Q: What are the two sequences?

A: The target is a TRASH domain-containing protein from Thermaerobacter: MAVDPVCGMTIDESTAEEMGIETVQYRGTTYYFCCPYCRKQFEQDPERYIKQAPGTHHDAIHGDGPA

The starting design is a 78-residue minibinder: MSFGKAEALLEEEKSRRVVELYRDMVNDIYRRLGADEAERYIDFADRVIENHVDMYPDEELEEIIRDLRESIEKAINR

Backbone model:
Amino acid sequence: MAVDPVCGMTIDESTAEEMGIETVQYRGTTYYFCCPYCRKQFEQDPERYIKQAPGTHHDAIHGDGPA
Amino acid sequence: MSFGKAEALLEEEKSRRVVELYRDMVNDIYRRLGADEAERYIDFADRVIENHVDMYPDEELEEIIRDLRESIEKAINR
Repeated sequence: MAVDPVCGMTIDESTAEEMGIETVQYRGTTYYFCCPYCRKQFEQDPERYIKQAPGTHHDAIHGDGPA
Repeated sequence: MSFGKAEALLEEEKSRRVVELYRDMVNDIYRRLGADEAERYIDFADRVIENHVDMYPDEELEEIIRDLRESIEKAINR
């Protein structure tokens, strides 16, 4: 599952491929889109839509739950 | 022809032109693929519209629909 960085929609990667919607690779990350319109918006200004660029490593924190 | 959840939202919030553009896309997909195979494409398109109807004015929704239709047509024809 991926999240369209433009609209926030959650997307099944294989479903998006079946729909013919191409991805964008930007700064080593592959982005998936719900529709070609969102892809075009992203391509015009990727930095506007990258919410996770500074926080990408936060997902590496495993659940060290409180003891 | 049946109306999906996305068409109802468009009718409440958008112009008749947007509604008819989406309906034409849905009907064309059904015509090309038949009901069983078309459902997958229509369900995806419905989700796209539902997620964007409140975000964009009519002109941009028309572009979203046209772009989505073009992508799906290429996928069907490959």

Q: Where do they meet?

A: Mainly the binder's third and fourth helices cover a patch that includes the target's C7, M9, M19 and C34 through Y37, flanked by its charged E18 and K40. Every structure and binding outcome here is computed, not measured. Each variant changes the binder and is compared with the reference, the best design so far.

Q: What does R40S + I64T do?

A: It is predicted to be harmful, so the starting design remains the reference. Binder position 40, in helix 3, loses its salt bridge to target E18. In helix 4, the smaller T64 touches target C35 instead of Y37. Either loss could matter.

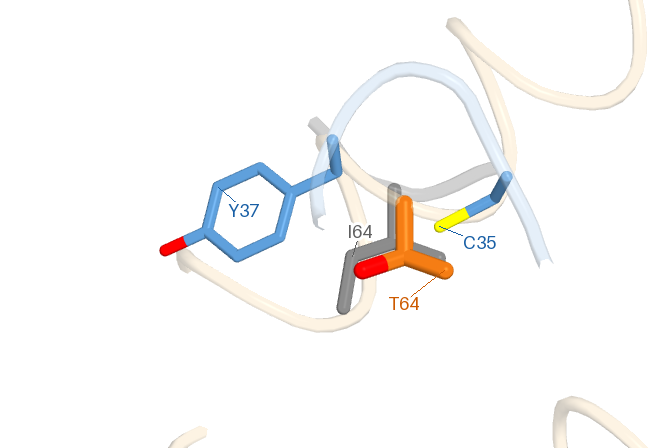
I64T beside target C35 and Y37, with the old side chain gray, the new one orange and target residues blue. Only one of the repeated predictions is pictured each time, with dashes for its possible hydrogen bonds; the description keeps to bonds found in a majority of the models.

Q: And F44Y + K74R?

A: This pair is predicted to be helpful and becomes the reference. In helix 3, tyrosine keeps phenylalanine's packing against target T15, M19 and I21, and adds a hydrogen bond to the backbone of C34. Position 74 has no lasting contact either way, so the new hydroxyl is the likelier cause.

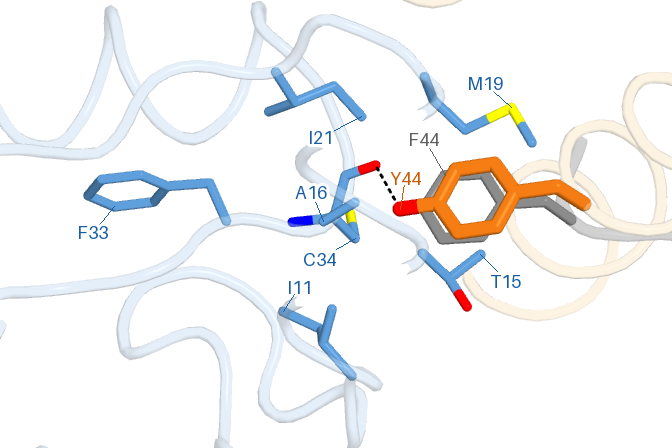
F44Y among target T15, M19, I21 and C34.

Q: What about E7L + E50A + I72L?

A: The prediction is helpful, and all three are carried forward. Binder positions 7 and 50 lie off the interface, while leucine at 72 in helix 4 meets target M19 as isoleucine does. Binder R40 gains contact with M19, but Y44 and S71 lose theirs with target I21. The contacts offer no clear explanation.

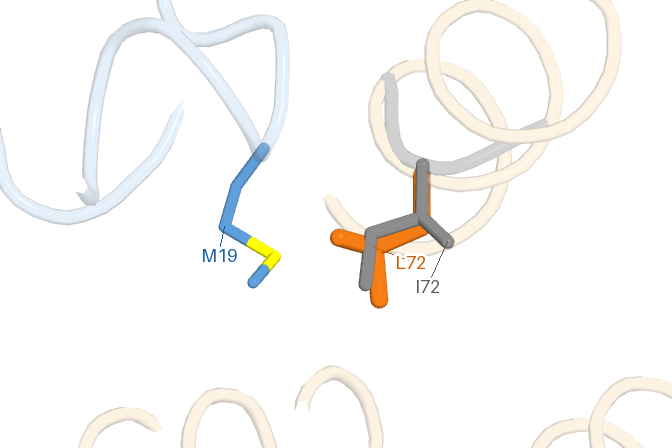
I72L next to target M19.

Q: How does D36R + M55K + S71M fare?

A: It comes out harmless in the predictions, and the reference stays. Binder K55 replaces packing on target C7 with a hydrogen bond to its backbone. M71 gives up a backbone hydrogen bond to target G20 but lies across M19 through P36's side of the patch, touching M19, G20, I21 and P36. Binder position 36 makes no steady contact. The trades may balance.

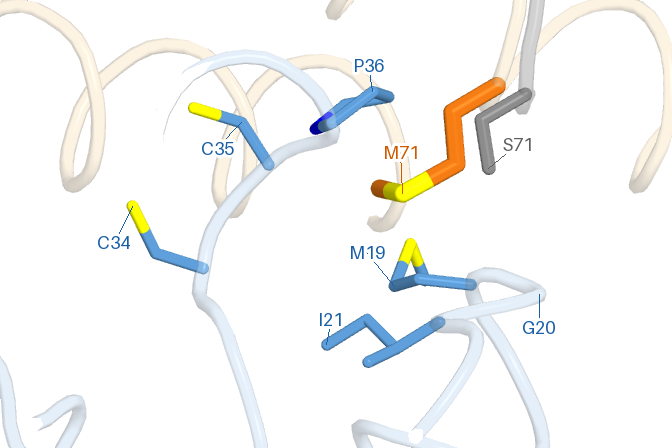
S71M near target M19, G20, I21 and P36.

Q: E13K + E73L + R78Q?

A: These are predicted to be helpful and join the reference. Binder positions 13 and 73 have no steady target contact, and the terminal residue 78 merely stops grazing target E18. The interface does not account for the gain.

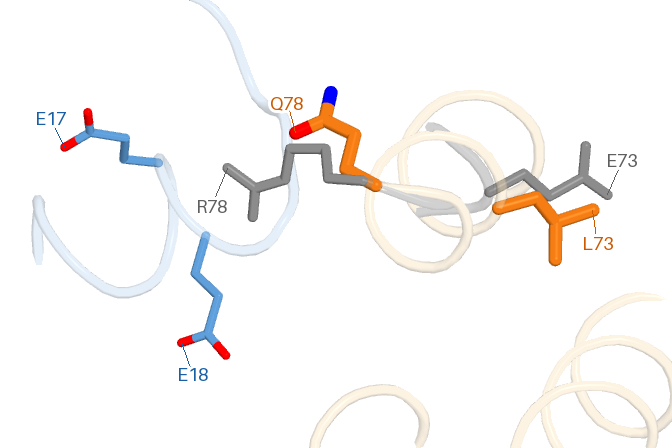
R78Q and E73L, with target E17 and E18.

Q: What happens with Y41Q + V48A + L72R?

A: The set is predicted to be very harmful and is dropped. Binder Q41 hardly reaches target M19, A48 loses target C35, and R72 hydrogen-bonds to M19's backbone instead of packing against it. Binder S71 also loses both backbone hydrogen bonds. Stripping nonpolar cover from M19 and C35 plausibly explains the cost.

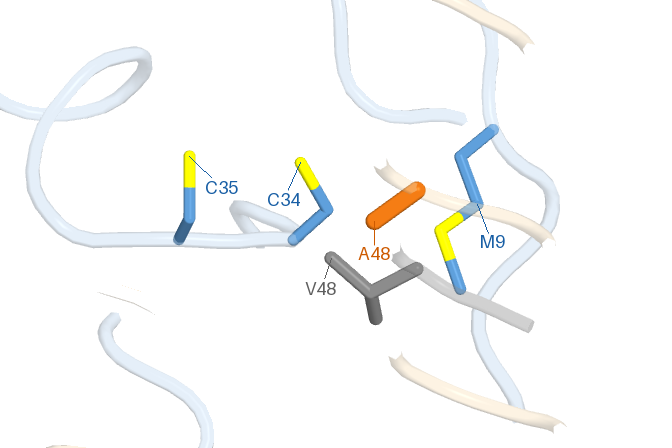
V48A facing target M9, C34 and C35.

Q: And Y44T + I64L?

A: Harmful, by prediction, so the reference holds. Binder T44 keeps target M19 but loses T15 and the hydrogen bond to C34. L64 retains target Y37 and adds C35, which points to the shortened residue 44 as the problem.

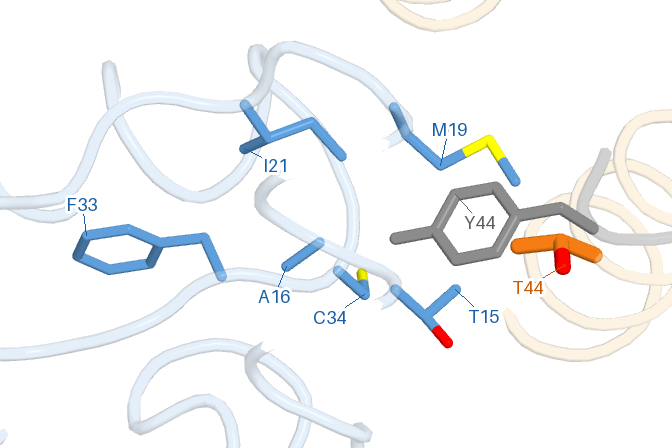
Y44T near target T15, M19 and C34.

Q: What about Y41W + Y56K + I64T?

A: This variant is predicted to be harmless, without displacing the reference. Binder W41 still covers target M19, while K56, in the loop between helices 3 and 4, and T64 both stay against target Y37. Those contacts apparently accept more than one side chain.

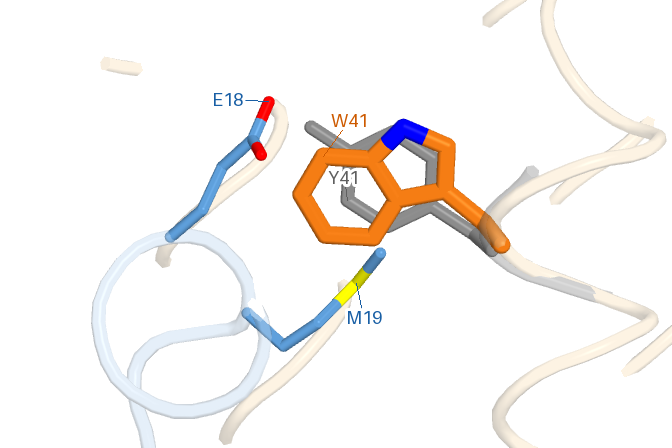
Y41W beside target E18 and M19.

Q: Y44K + S71M?

A: Together they are predicted to be very harmful and are not kept. Binder K44 preserves the hydrogen bond to target C34 and touches M19 and I21, but loses T15. M71 forfeits the bonds to the target's M19 and G20 backbone. Since M71 is tolerated in an earlier combination, suspicion falls on replacing the ring with a flexible, charged chain.

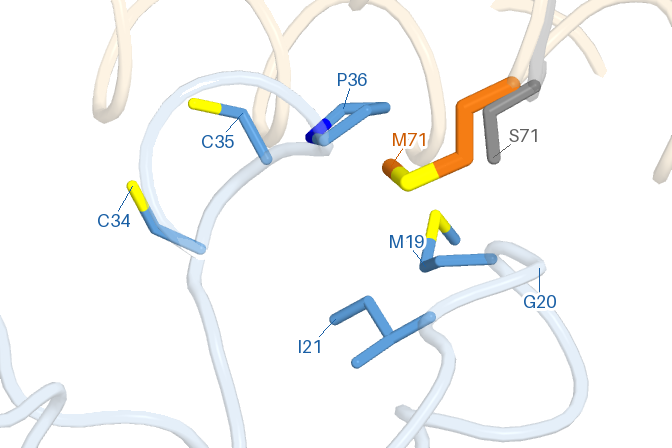
S71M with target M19, G20, I21 and P36.

Q: What does E63I + D67K + A75I do?

A: It is predicted to be harmful, leaving the reference unchanged. Both helix 4 salt bridges to target K40 disappear, and binder K67 puts a positive charge near that lysine, probably repelling it. Binder I75 also shifts from target M19 to G20.

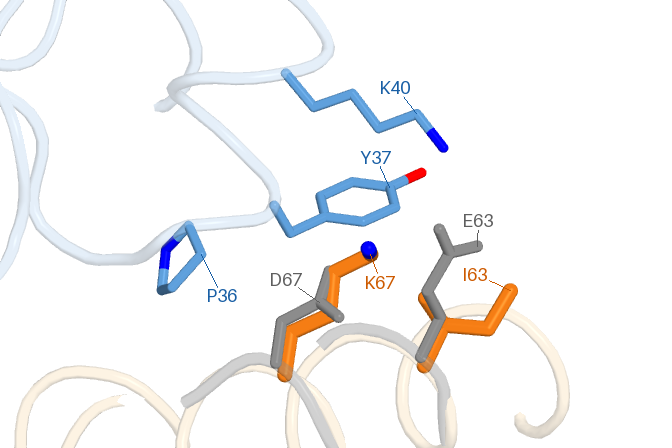
D67K and E63I near target P36, Y37 and K40.

Q: And Y41W + M55I + L72A?

A: The predictions call this very harmful, and it is discarded. Binder W41 covers target E18 and M19, but I55 loses target C7 and A72 only brushes M19. Binder A75 leaves M19 too. W41 appears in a harmless variant, so the lost packing at 55 and 72 is more suspect.

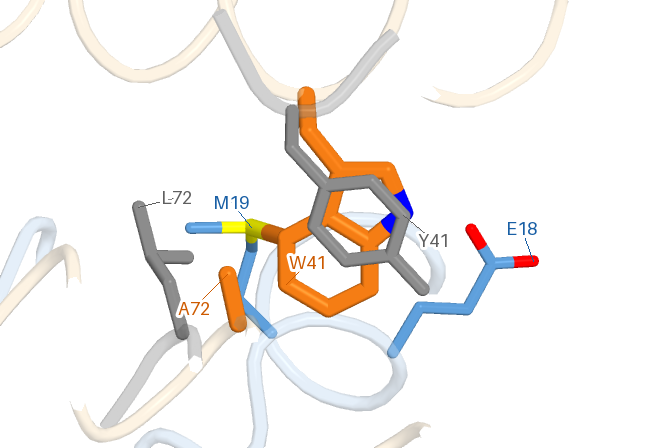
Y41W and L72A around target E18 and M19.

Q: How about E63D + L68Q + A75G?

A: These are predicted to be harmful and are set aside. The shorter binder D63 touches target Y37 but no longer pairs with K40. Q68 brings a polar group near target I21, C35 and P36, which leucine only skims. G75 loses its packing on target M19, and glycine may also loosen the helix.

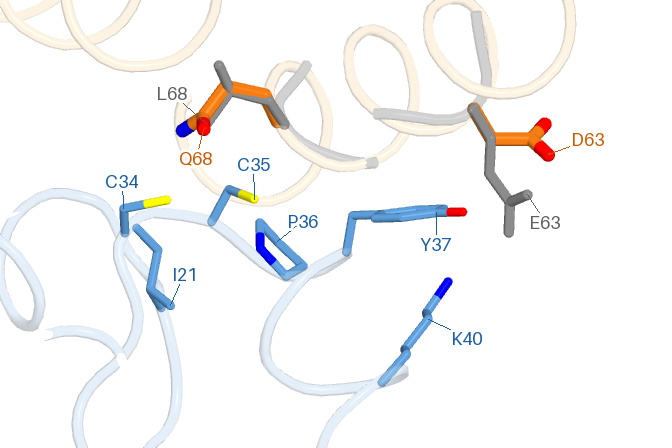
L68Q and E63D near target I21, C35, P36, Y37 and K40.

Q: R40Y + Y44L + R47M?

A: The predicted effect is very harmful, so the reference stands. Binder Y40 reduces the salt bridge with target E18 to a hydrogen bond. L44 and M47 keep their packing but cannot hydrogen-bond to the backbone of target C34 and T10, respectively. Helix 3 thus loses or weakens three polar anchors, likely a cumulative cost.

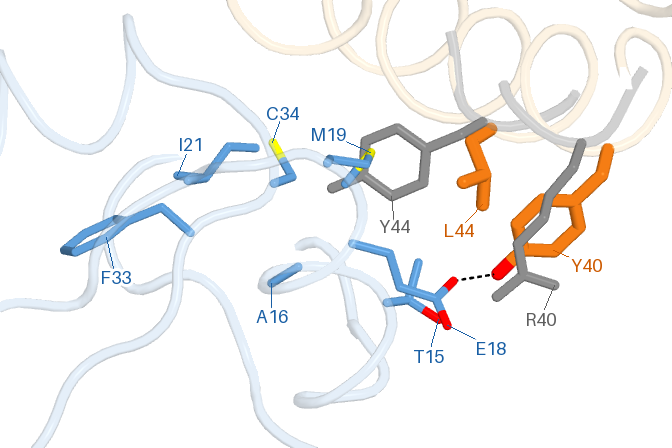
Y44L and R40Y with target T15, E18, M19 and C34.

Q: What about Y44N + Y56E + L68R?

A: This is predicted to be very harmful and goes no further. Binder N44 keeps only target M19, and E56 scarcely meets target Y37. R68 reaches the target backbone at M19 and C34, but binder S71 loses its own backbone bonds. The new polar contacts seem a poor substitute for two aromatic rings.

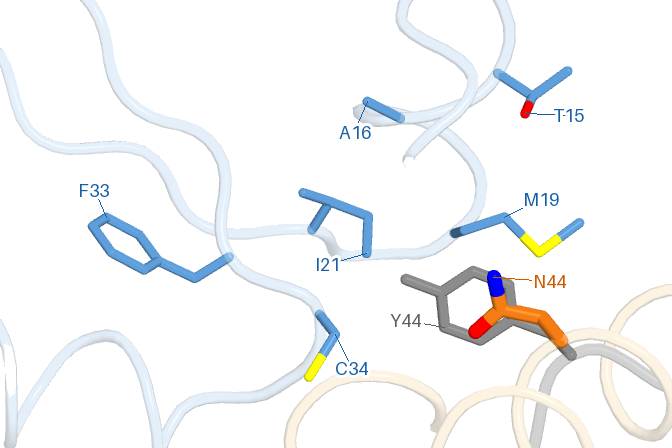
Y44N near target T15, M19 and C34.

Q: And N27D + Y44F + L72I?

A: The trio is predicted to be harmful, and the reference is retained. Binder position 27 is off the interface, and I72 still meets target M19. F44 packs broadly but lacks the hydrogen bond to target C34. That supports a role for the hydroxyl, though position 72 changes too.

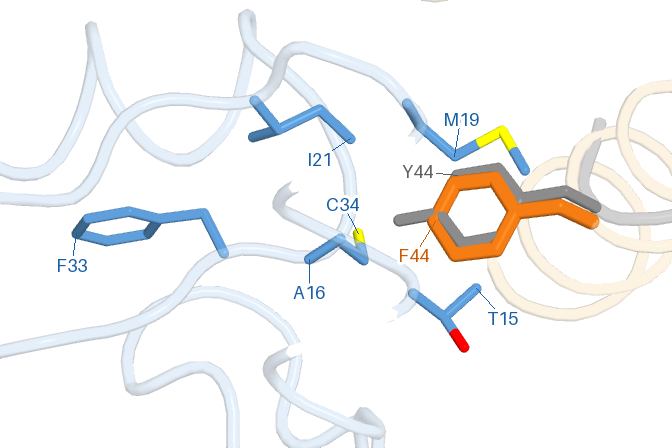
Y44F among target T15, M19, I21 and C34.

Q: What does E63D + I64E do?

A: It is predicted to be very harmful and is not adopted. In the reference, both binder residues touch target Y37, and E63 pairs with K40. The variant has no reliable modelled placement, so its contacts are unknown. A charge at the nonpolar position 64 is a plausible cause.

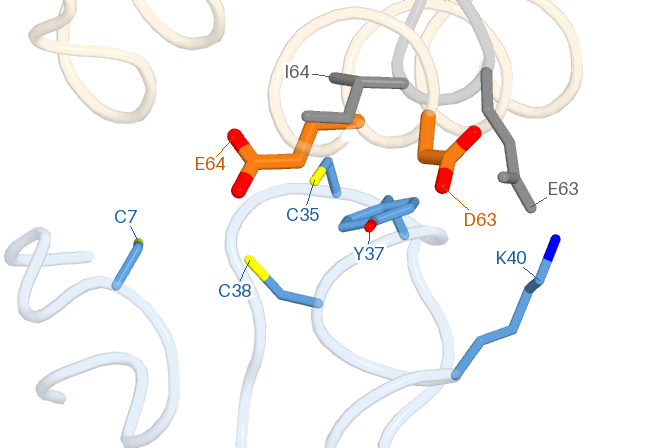
E63D and I64E, laid onto the earlier design's pose, near target C35, Y37 and K40.

Q: Which design is best overall?

A: The one combining E7L + E13K + F44Y + E50A + I72L + E73L + K74R + R78Q. It is predicted to be far better than the start, with a confidently modelled interface: MSFGKALALLEEKKSRRVVELYRDMVNDIYRRLGADEAERYIDYADRVIANHVDMYPDEELEEIIRDLRESLLRAINQ

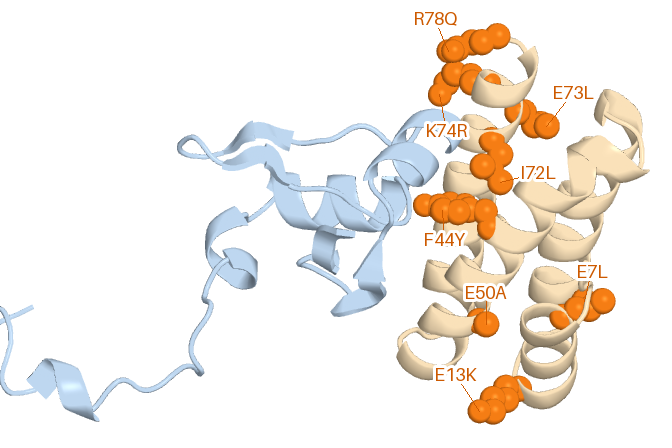
The final complex, with the target pale blue, the binder pale orange and side chains that differ from the start as orange spheres.

Q: What does this target want from a binder?

A: The predictions favor nonpolar packing bordered by polar anchors, though grouped changes leave individual credit uncertain. Target M19 suits an aromatic at binder position 41, leucine at 72 and alanine at 75. Tyrosine at 44 supplies both a ring and a bond to the target's C34 backbone. Binder V48 covers target M9, C34 and C35, M55 meets C7, and I64 supports Y37, with some room for uncharged substitutes at 64.

Around these, the predictions favor binder R40 for target E18, R47 for the T10 backbone, and E63 and D67 for K40. Binder S71 bonds to the M19 and G20 backbone but may be replaceable. They disfavor losing tyrosine at 44, shrinking 48 or 72, placing charge at 64, 68 or 72, and removing the acids that face target K40.